Mutations at the interface of a nanobody with a Bacteroidales dUTP diphosphatase

The target is a dUTP diphosphatase from Bacteroidales: MKIKLLSSGAKIPTKGSDEAAGYDLYVPKDTIIFPGRNVVPLEFAMSLDKGKHAHLRPRSGFSANGFEGHVLMAPNKFSPEPLRVDADVIQGTVDSDYRNGVGVIVYSREPRPFLITQGARIAQMVILQHSEEEIIEVEELDDTERGTGGFGSTGTH

The starting binder is a nanobody (VHH): QVQLVESGGGLVQAGDSLRLSCAASGLTFRAFLMGWFRQAPGREREFVASIGSSGTAYYGTDSVKGRFAISRDNAKNTMYLQMNSLKPEDTAVYYCAAFVRRRDPTISQYWGQGTQVTVSS

Predicted complex (target, then binder):
């Protein structure tokens, strides 16, 4: 995986540990999130080998508090400490041949604008290998141990 | 020069209705997130409602939800707050605000001077 930084504030994605599946993604500058849909440029571009893609997703469940940000309280006054806000990352795919700047979509239900400070972790990126499958239309499928049960199948391990 | 001018405030009795207006000039109104905040005496300014460029409305507390309705008229560069079933607790100075998507939050916000709403019991 090759990374090109597009600004001085951009940061190379990092793993939290050697066993982590994802790379943390960082905001390159102080960023305001508005209610609704926001496109947040990360100000880096990347390349991946053929047959791979990057999956942009919410931070892992180990950060169970969700989004935090400094909410607007009054003219030019954001909360001094970050507060928990109702916002999340909309999943995205970065194809192996995509060379434009990587961006993250944040959807916010927080009614106030809030600030994410430069260098904060906003999302994660997982590198996946994908199969190419030939699609064959058939009239019949094989039987399985699940049978023909509609929604009632529970595949617990 | 960007200006936001609130109007429609006044003294009313509990149960009455008021409609606040915020007239905007010196900005591309349709591009802004518009909002209402209020400040009661001795209290912190609090969020009331906001409305995005698409017309999607957001409300702060459950106590205003269902009683207040925010709207915008992009042709008139005006935002409104319809306040129904007013309570003494709604007594405050109501401020119009406009926010635009920018990198620097300190230069991306504009505020009006406020309009007084007083609700007597």
């Amino acid at each position: 995986m090759k990374i090109k930084l597009l600004s001085s504030g951009a940061k190379i994605p990092t793993k939290g540990s050697d066993e982590a599946a994802g790379y943390d993604l960082y905001v390159p500058k102080d960023t305001i999130i508005f209610p609704g849909r926001n496109v947040v440029p990360l100000e880096f571009a990347m390349s991946l080998d053929k047959g791979k893609h990057a999956h942009l997703r919410p931070r892992s469940g180990f950060s169970a508090n969700g989004f935090e940000g400094h909410v607007l309280m009054a003219p030019n006054k954001f909360s001094p400490e970050p507060l928990r806000v109702d916002a999340d990352v909309i999943q995205g795919t970065v194809d192996s041949d995509y060379r434009n700047g990587v961006g993250v979509i944040v959807y916010s239900r927080e009614p106030r604008p809030f600030l994410i400070t430069q260098g904060a972790r906003i999302a994660q990126m997982v590198i996946l290998q994908h199969s190419e499958e030939e699609i064959i239309e058939v009239e019949e499928l094989d039987d399985t141990e699940r049978g023909t049960g509609g929604f009632g199948s529970t595949g617990t391990h | 020069q960007v200006q936001l001018v609130e109007s429609g405030g006044g003294l009313v009795q509990a149960g009455d209705s008021l409609r606040l207006s915020c007239a905007a000039s010196g900005l591309t109104f349709r591009a802004f997130l518009m909002g209402w905040f209020r400040q009661a005496p001795g209290r912190e300014r609090e969020f009331v409602a906001s409305i995005g460029s698409s017309g999607t409305a957001y409300y702060g507390t459950d106590s205003v939800k269902g009683r207040f309705a925010i709207s915008r008229d992009n042709a008139k560069n005006t935002m409104y707050l319809q306040m129904n079933s007013l309570k003494p607790e709604d007594t405050a100075v109501y401020y119009c605000a406009a926010f635009v998507r920018r990198r620097d939050p300190t230069i991306s916000q504009y505020w009006g001077q406020g309009t007084q709403v007083t609700v007597s019991s």

The site consists mainly of target loops, around F34 and P35, L72 to N76, and P111 to P113. Binder L33, F99 and R101 gather around target F34, binder F47, S50 and Y58 meet target P111, and binder R45, Q109 and W111 face target A74 to N76. Numbering is sequential along each chain and follows no antibody scheme. All structures and effects on binding are computed, and none is measured. Each mutant is compared with its parent, the best design up to that point.

Q109L replaces a CDR3 glutamine that rests against target N76 and hydrogen-bonds to its side chain and backbone. In the presence of Q109L, predicted binding appears greatly diminished. The mutant cannot be placed reliably on the target, plausibly because leucine can form neither hydrogen bond.

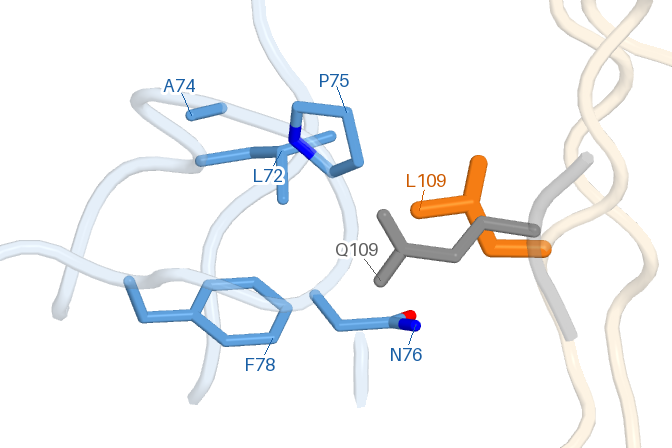
Q109L is shown with the old side chain in gray, the new one in orange, and target L72, A74, P75, N76 and F78 in blue. Each close-up shows one of several predicted models, with close polar atoms joined by dashes; some don't hold up in repeat predictions, and the text doesn't count them.

L33F enlarges a CDR1 leucine that lies against target F34, P35 and P113. The mutation boosts predicted affinity and is carried forward. Phenylalanine keeps all three partners, and its flat face may suit their rings. Nearby, binder F32 gains target F34 and binder F37 gains target L72 and M73, while binder F99 leaves target P113 and binder R101 leaves target F34 and N38.

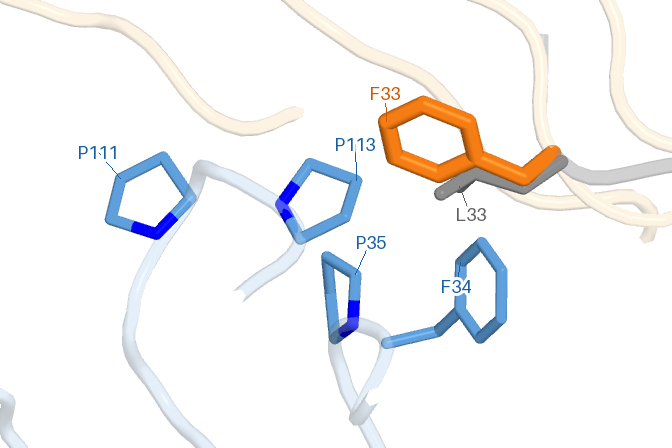
L33F is shown with target F34, P35, P111 and P113.

F29S+F32Y+F33L+R101Q alters CDR1 and CDR3. Binder F32 touches target F34, binder F33 touches target F34, P35 and P113, and the other two have no stable partner. Against the parent, this mutant is predicted to be worse. Binder Y32 and L33 keep those contacts, but the pose shifts, bringing binder R102 to target F34 and taking binder F37 off target L72 and M73. No single mutation can be blamed.

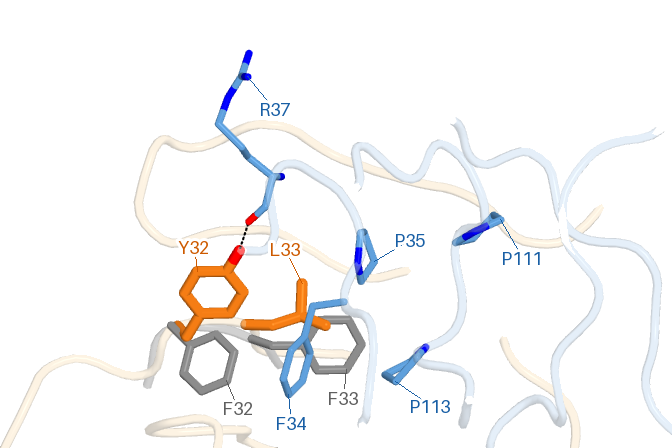
F33L and F32Y are shown with target F34, P35, R37, P111 and P113.

F33Y adds a hydroxyl to the binder ring that meets target F34, P35 and P113. With F33Y present, modelled binding appears much weaker. No dependable pose emerges, which suggests that this nonpolar patch has no room or hydrogen-bond partner for the hydroxyl.

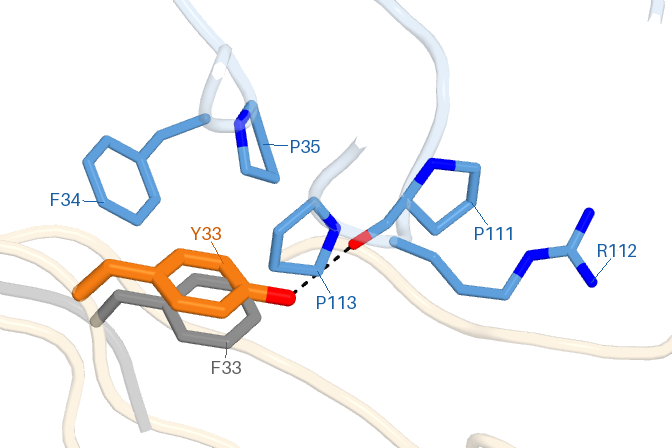
F33Y is shown with target F34, P35, P111, R112 and P113.

F99N exchanges a CDR3 ring that contacts target F34 and L72 for a small amide. The mutation severely compromises predicted affinity. The arrangement of the complex becomes uncertain, probably because asparagine is too short and polar to cover these two hydrophobic residues.

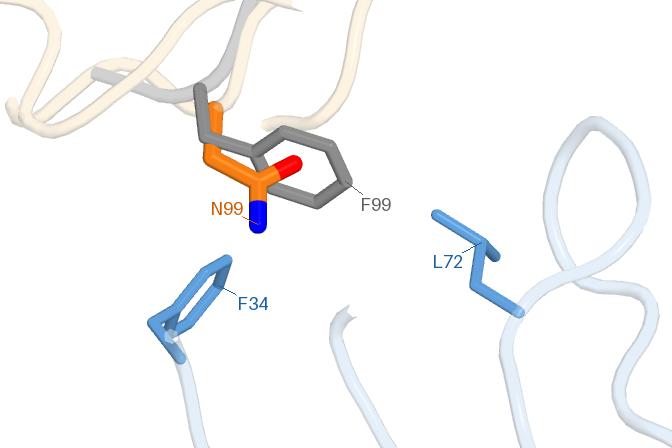
F99N is laid onto the parent's pose beside target F34 and L72.

F32D+S50K+Y59R+I107V spans all three CDRs. Binder F32 and I107 contact target F34, binder S50 hydrogen-bonds to the backbone of target P111, and binder Y59 grazes that proline. Relative to the parent, the prediction is far worse, with no trustworthy pose. Three new charges near a largely nonpolar surface may be costly, although their effects cannot be separated.

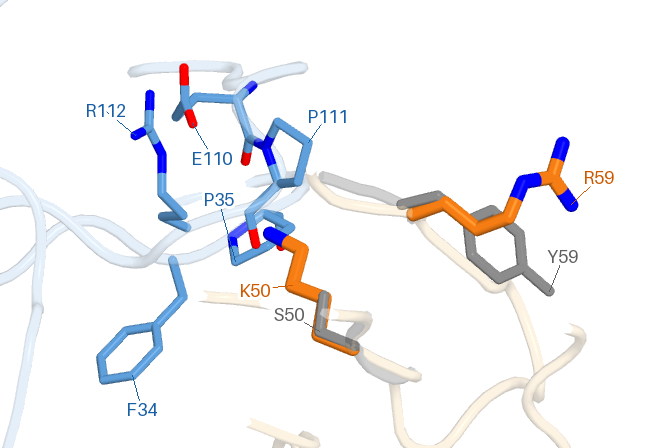
S50K and Y59R are laid onto the parent's pose beside target F34, P35, E110, P111 and R112.

F33Y+F99Y+I107V+Q109G changes three binder residues around target F34, along with the glutamine that hydrogen-bonds to target N76. In their presence, predicted binding appears sharply diminished, and the binder has no well-defined placement. F33Y was damaging alone and may be enough to explain this.

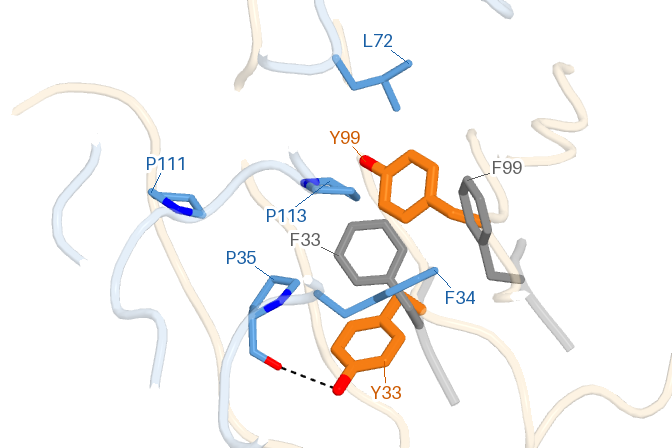
F33Y and F99Y are shown with target F34, P35, L72, P111 and P113.

I107R replaces a CDR3 isoleucine that leans on target F34. The mutation is predicted to compromise affinity heavily. No reliable complex results, and a long, charged side chain is probably a poor substitute for compact hydrocarbon beside this ring.

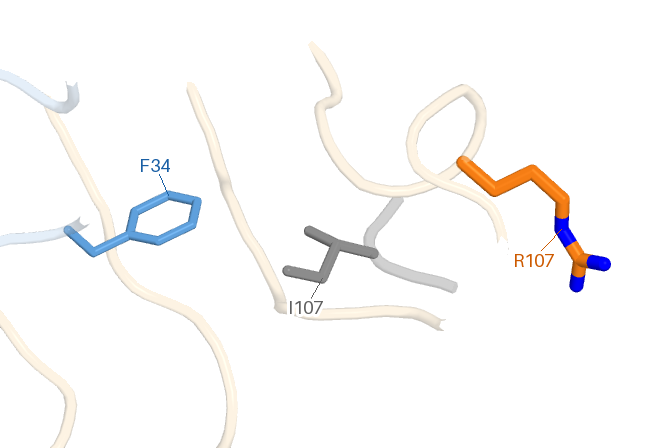
I107R is laid onto the parent's pose beside target F34.

F33M+S50N+F99W+Q109T replaces two binder rings that flank target F34 and two polar residues that hydrogen-bond to target P111 and N76. Compared with the parent, the mutant is computed to be far worse. Each position stays broadly nonpolar or polar, so size and shape may matter, but the pose is too uncertain to locate the cause.

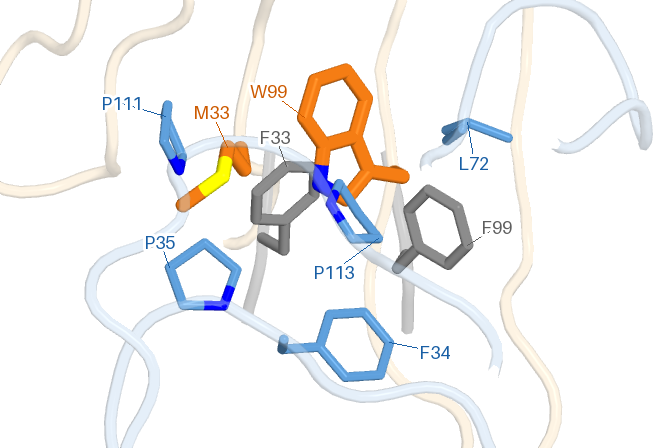
F33M and F99W are shown with target F34, P35, L72, P111 and P113.

F32Y adds a hydroxyl to a CDR1 ring in contact with target F34. In the presence of F32Y, modelled binding appears greatly reduced, and no credible pose remains. The contacts do not explain this, since binder Y32 did rest on target F34 in F29S+F32Y+F33L+R101Q. Its effect may depend on its neighbors.

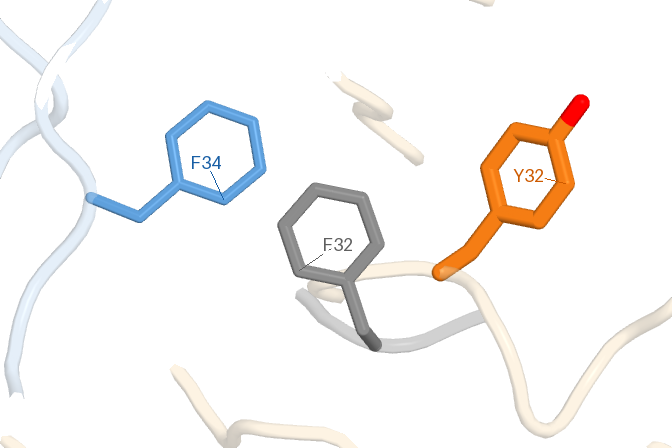
F32Y is shown with target F34.

S50R replaces the CDR2 serine that hydrogen-bonds to the backbone of target P111. The mutation strongly compromises expected affinity. The binder's position is left unresolved, perhaps because arginine is too bulky for so close an approach to the target backbone.

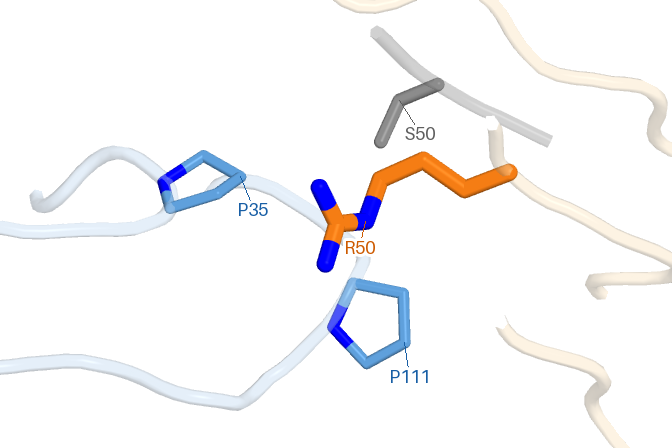
S50R is shown with target P35 and P111.

P105G removes a CDR3 proline that has no lasting contact with the target. Against the parent, the mutant is predicted to be better, and it becomes the new parent. Glycine makes no stable contact either, though binder Q109 settles against target N76 and binder F37 loses target M73. The benefit may be indirect, arising from a less constrained CDR3 backbone.

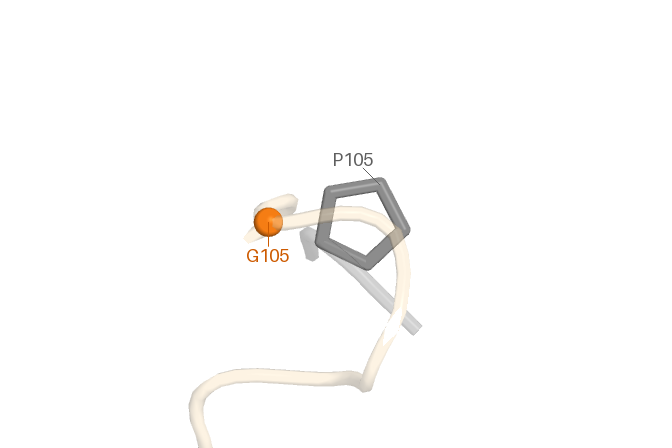
P105G is shown, with no target residue near enough to be drawn.

F33L+G52S+V100Y+I107L involves all three CDRs. Binder F33 meets target F34, P35 and P113, binder I107 meets target F34, and binder G52 and V100 have no regular partner. With these mutations present, predicted binding appears greatly enhanced, and all four are carried forward. Binder L33 keeps the same three partners, S52 has none, and Y100 brushes target F34. Binder L107 now spans target I32, F34 and P113, while binder R101 lies against target I32 and F34 and regains its hydrogen bond to target N38. Binder F32 leaves target F34, and binder F37 and W111 leave target L72. A closer fit of CDR3 around target I32 and F34 may underlie the gain, but no one mutation can be credited.

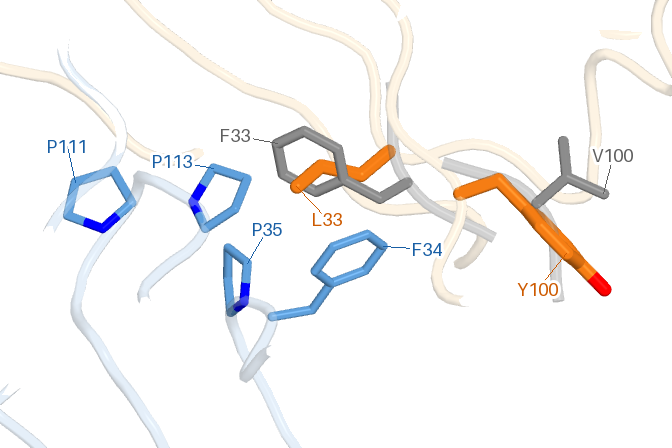
F33L and V100Y are shown with target F34, P35, P111 and P113.

F99L shrinks the CDR3 residue that now touches target F34, L72 and P113. The mutation leaves predicted affinity about the same, and the parent is retained. Leucine keeps target F34 and L72. Binder L33 loses target P35 and P113 and binder S50 loses its hydrogen bond, while binder F37 reaches target L72 and M73 and binder R101 bonds to the backbone of target I32. Taken with F99N, this suggests that hydrophobicity matters more here than aromaticity.

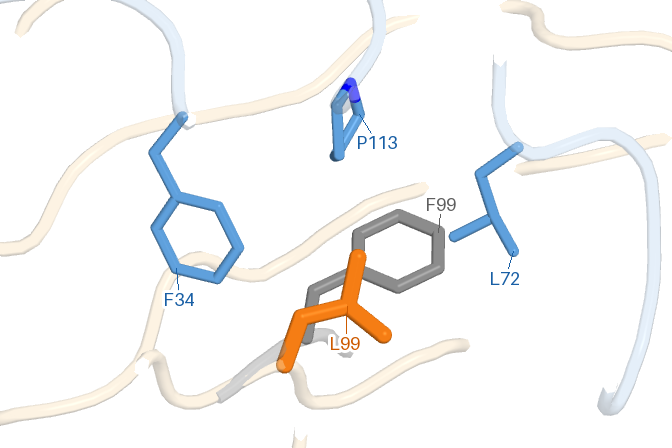
F99L is shown with target F34, L72 and P113.

G105H adds a side chain to the CDR3 glycine, whose backbone in this parent hydrogen-bonds to that of target I32. Mutant and parent are predicted to be roughly equivalent, so the mutation is not kept. Histidine preserves the bond, which needs no particular side chain, and adds contacts with target T31 and P41 that bring no evident benefit.

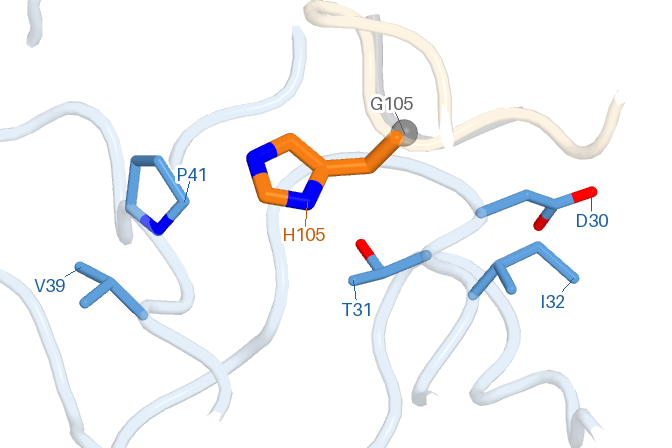
G105H is shown with target D30, T31, I32, V39 and P41.

L33K puts a positive charge in place of the CDR1 leucine that covers target F34, P35 and P113. In the presence of L33K, computed binding appears far weaker. No convincing pose is found, consistent with the cost of burying a charge against nonpolar rings.

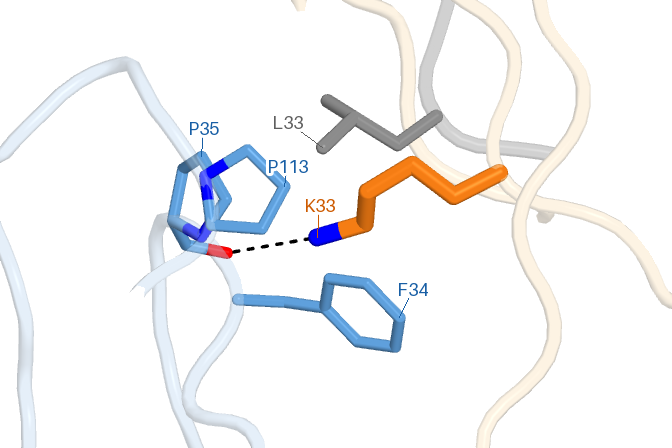
L33K is shown with target F34, P35 and P113.

L33D+S50T+Y59K+Y100A changes that same leucine, the serine bonded to the backbone of target P111, and two tyrosines that lightly touch target P111 and F34, respectively. Together the mutations severely compromise predicted affinity. Binder T50 keeps the hydrogen bond, and K59 and A100 keep the light contacts, but D33 only skims target F34 and P35. Binder F99 loses target F34, and binder R101 and G105 lose target I32, although binder L107 and W111 gain target L72. Weaker packing at binder position 33 is a plausible cause, but it is not tested separately.

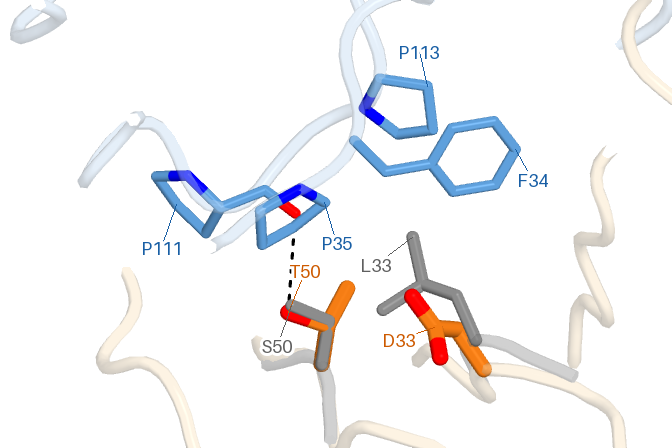
L33D and S50T are shown with target F34, P35, P111 and P113.

The best design is the one obtained with F33L+G52S+V100Y+I107L. Because binder position 33 returns to leucine, it differs from the start by G52S+V100Y+P105G+I107L. It is predicted to bind far better than the starting nanobody, and its interface is modelled with confidence.

Its sequence is: QVQLVESGGGLVQAGDSLRLSCAASGLTFRAFLMGWFRQAPGREREFVASISSSGTAYYGTDSVKGRFAISRDNAKNTMYLQMNSLKPEDTAVYYCAAFYRRRDGTLSQYWGQGTQVTVSS

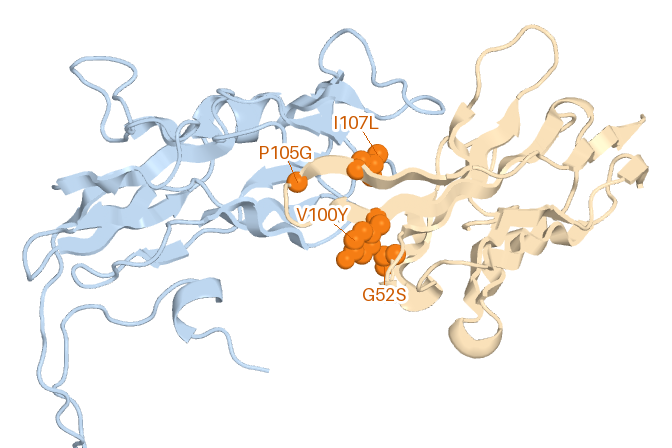
The whole final complex is shown with the target in pale blue, the binder in pale orange, and the side chains that differ from the start as orange spheres.

The predictions favor a binder that surrounds target F34 and the neighboring I32, P35, L72 and P113 with hydrophobic side chains: leucine or phenylalanine at binder positions 33 and 99, and leucine at 107, as in the best design. Around this core they favor hydrogen bonds from a small hydroxyl residue at binder position 50 to the backbone of target P111, and from binder Q109 to target N76. The best design also bonds binder R101 to target N38 and the backbone of binder position 105 to that of target I32, with glycine preferred to proline there and histidine about as good as glycine. Binder R45, F47, Y58 and W111 add packing but are never varied. The predictions disfavor charge at binder positions 33 and 107, tyrosine at 33, a small polar residue at 99, a long basic residue at 50 and leucine at 109, as well as tyrosine at 32, at least beside binder F33.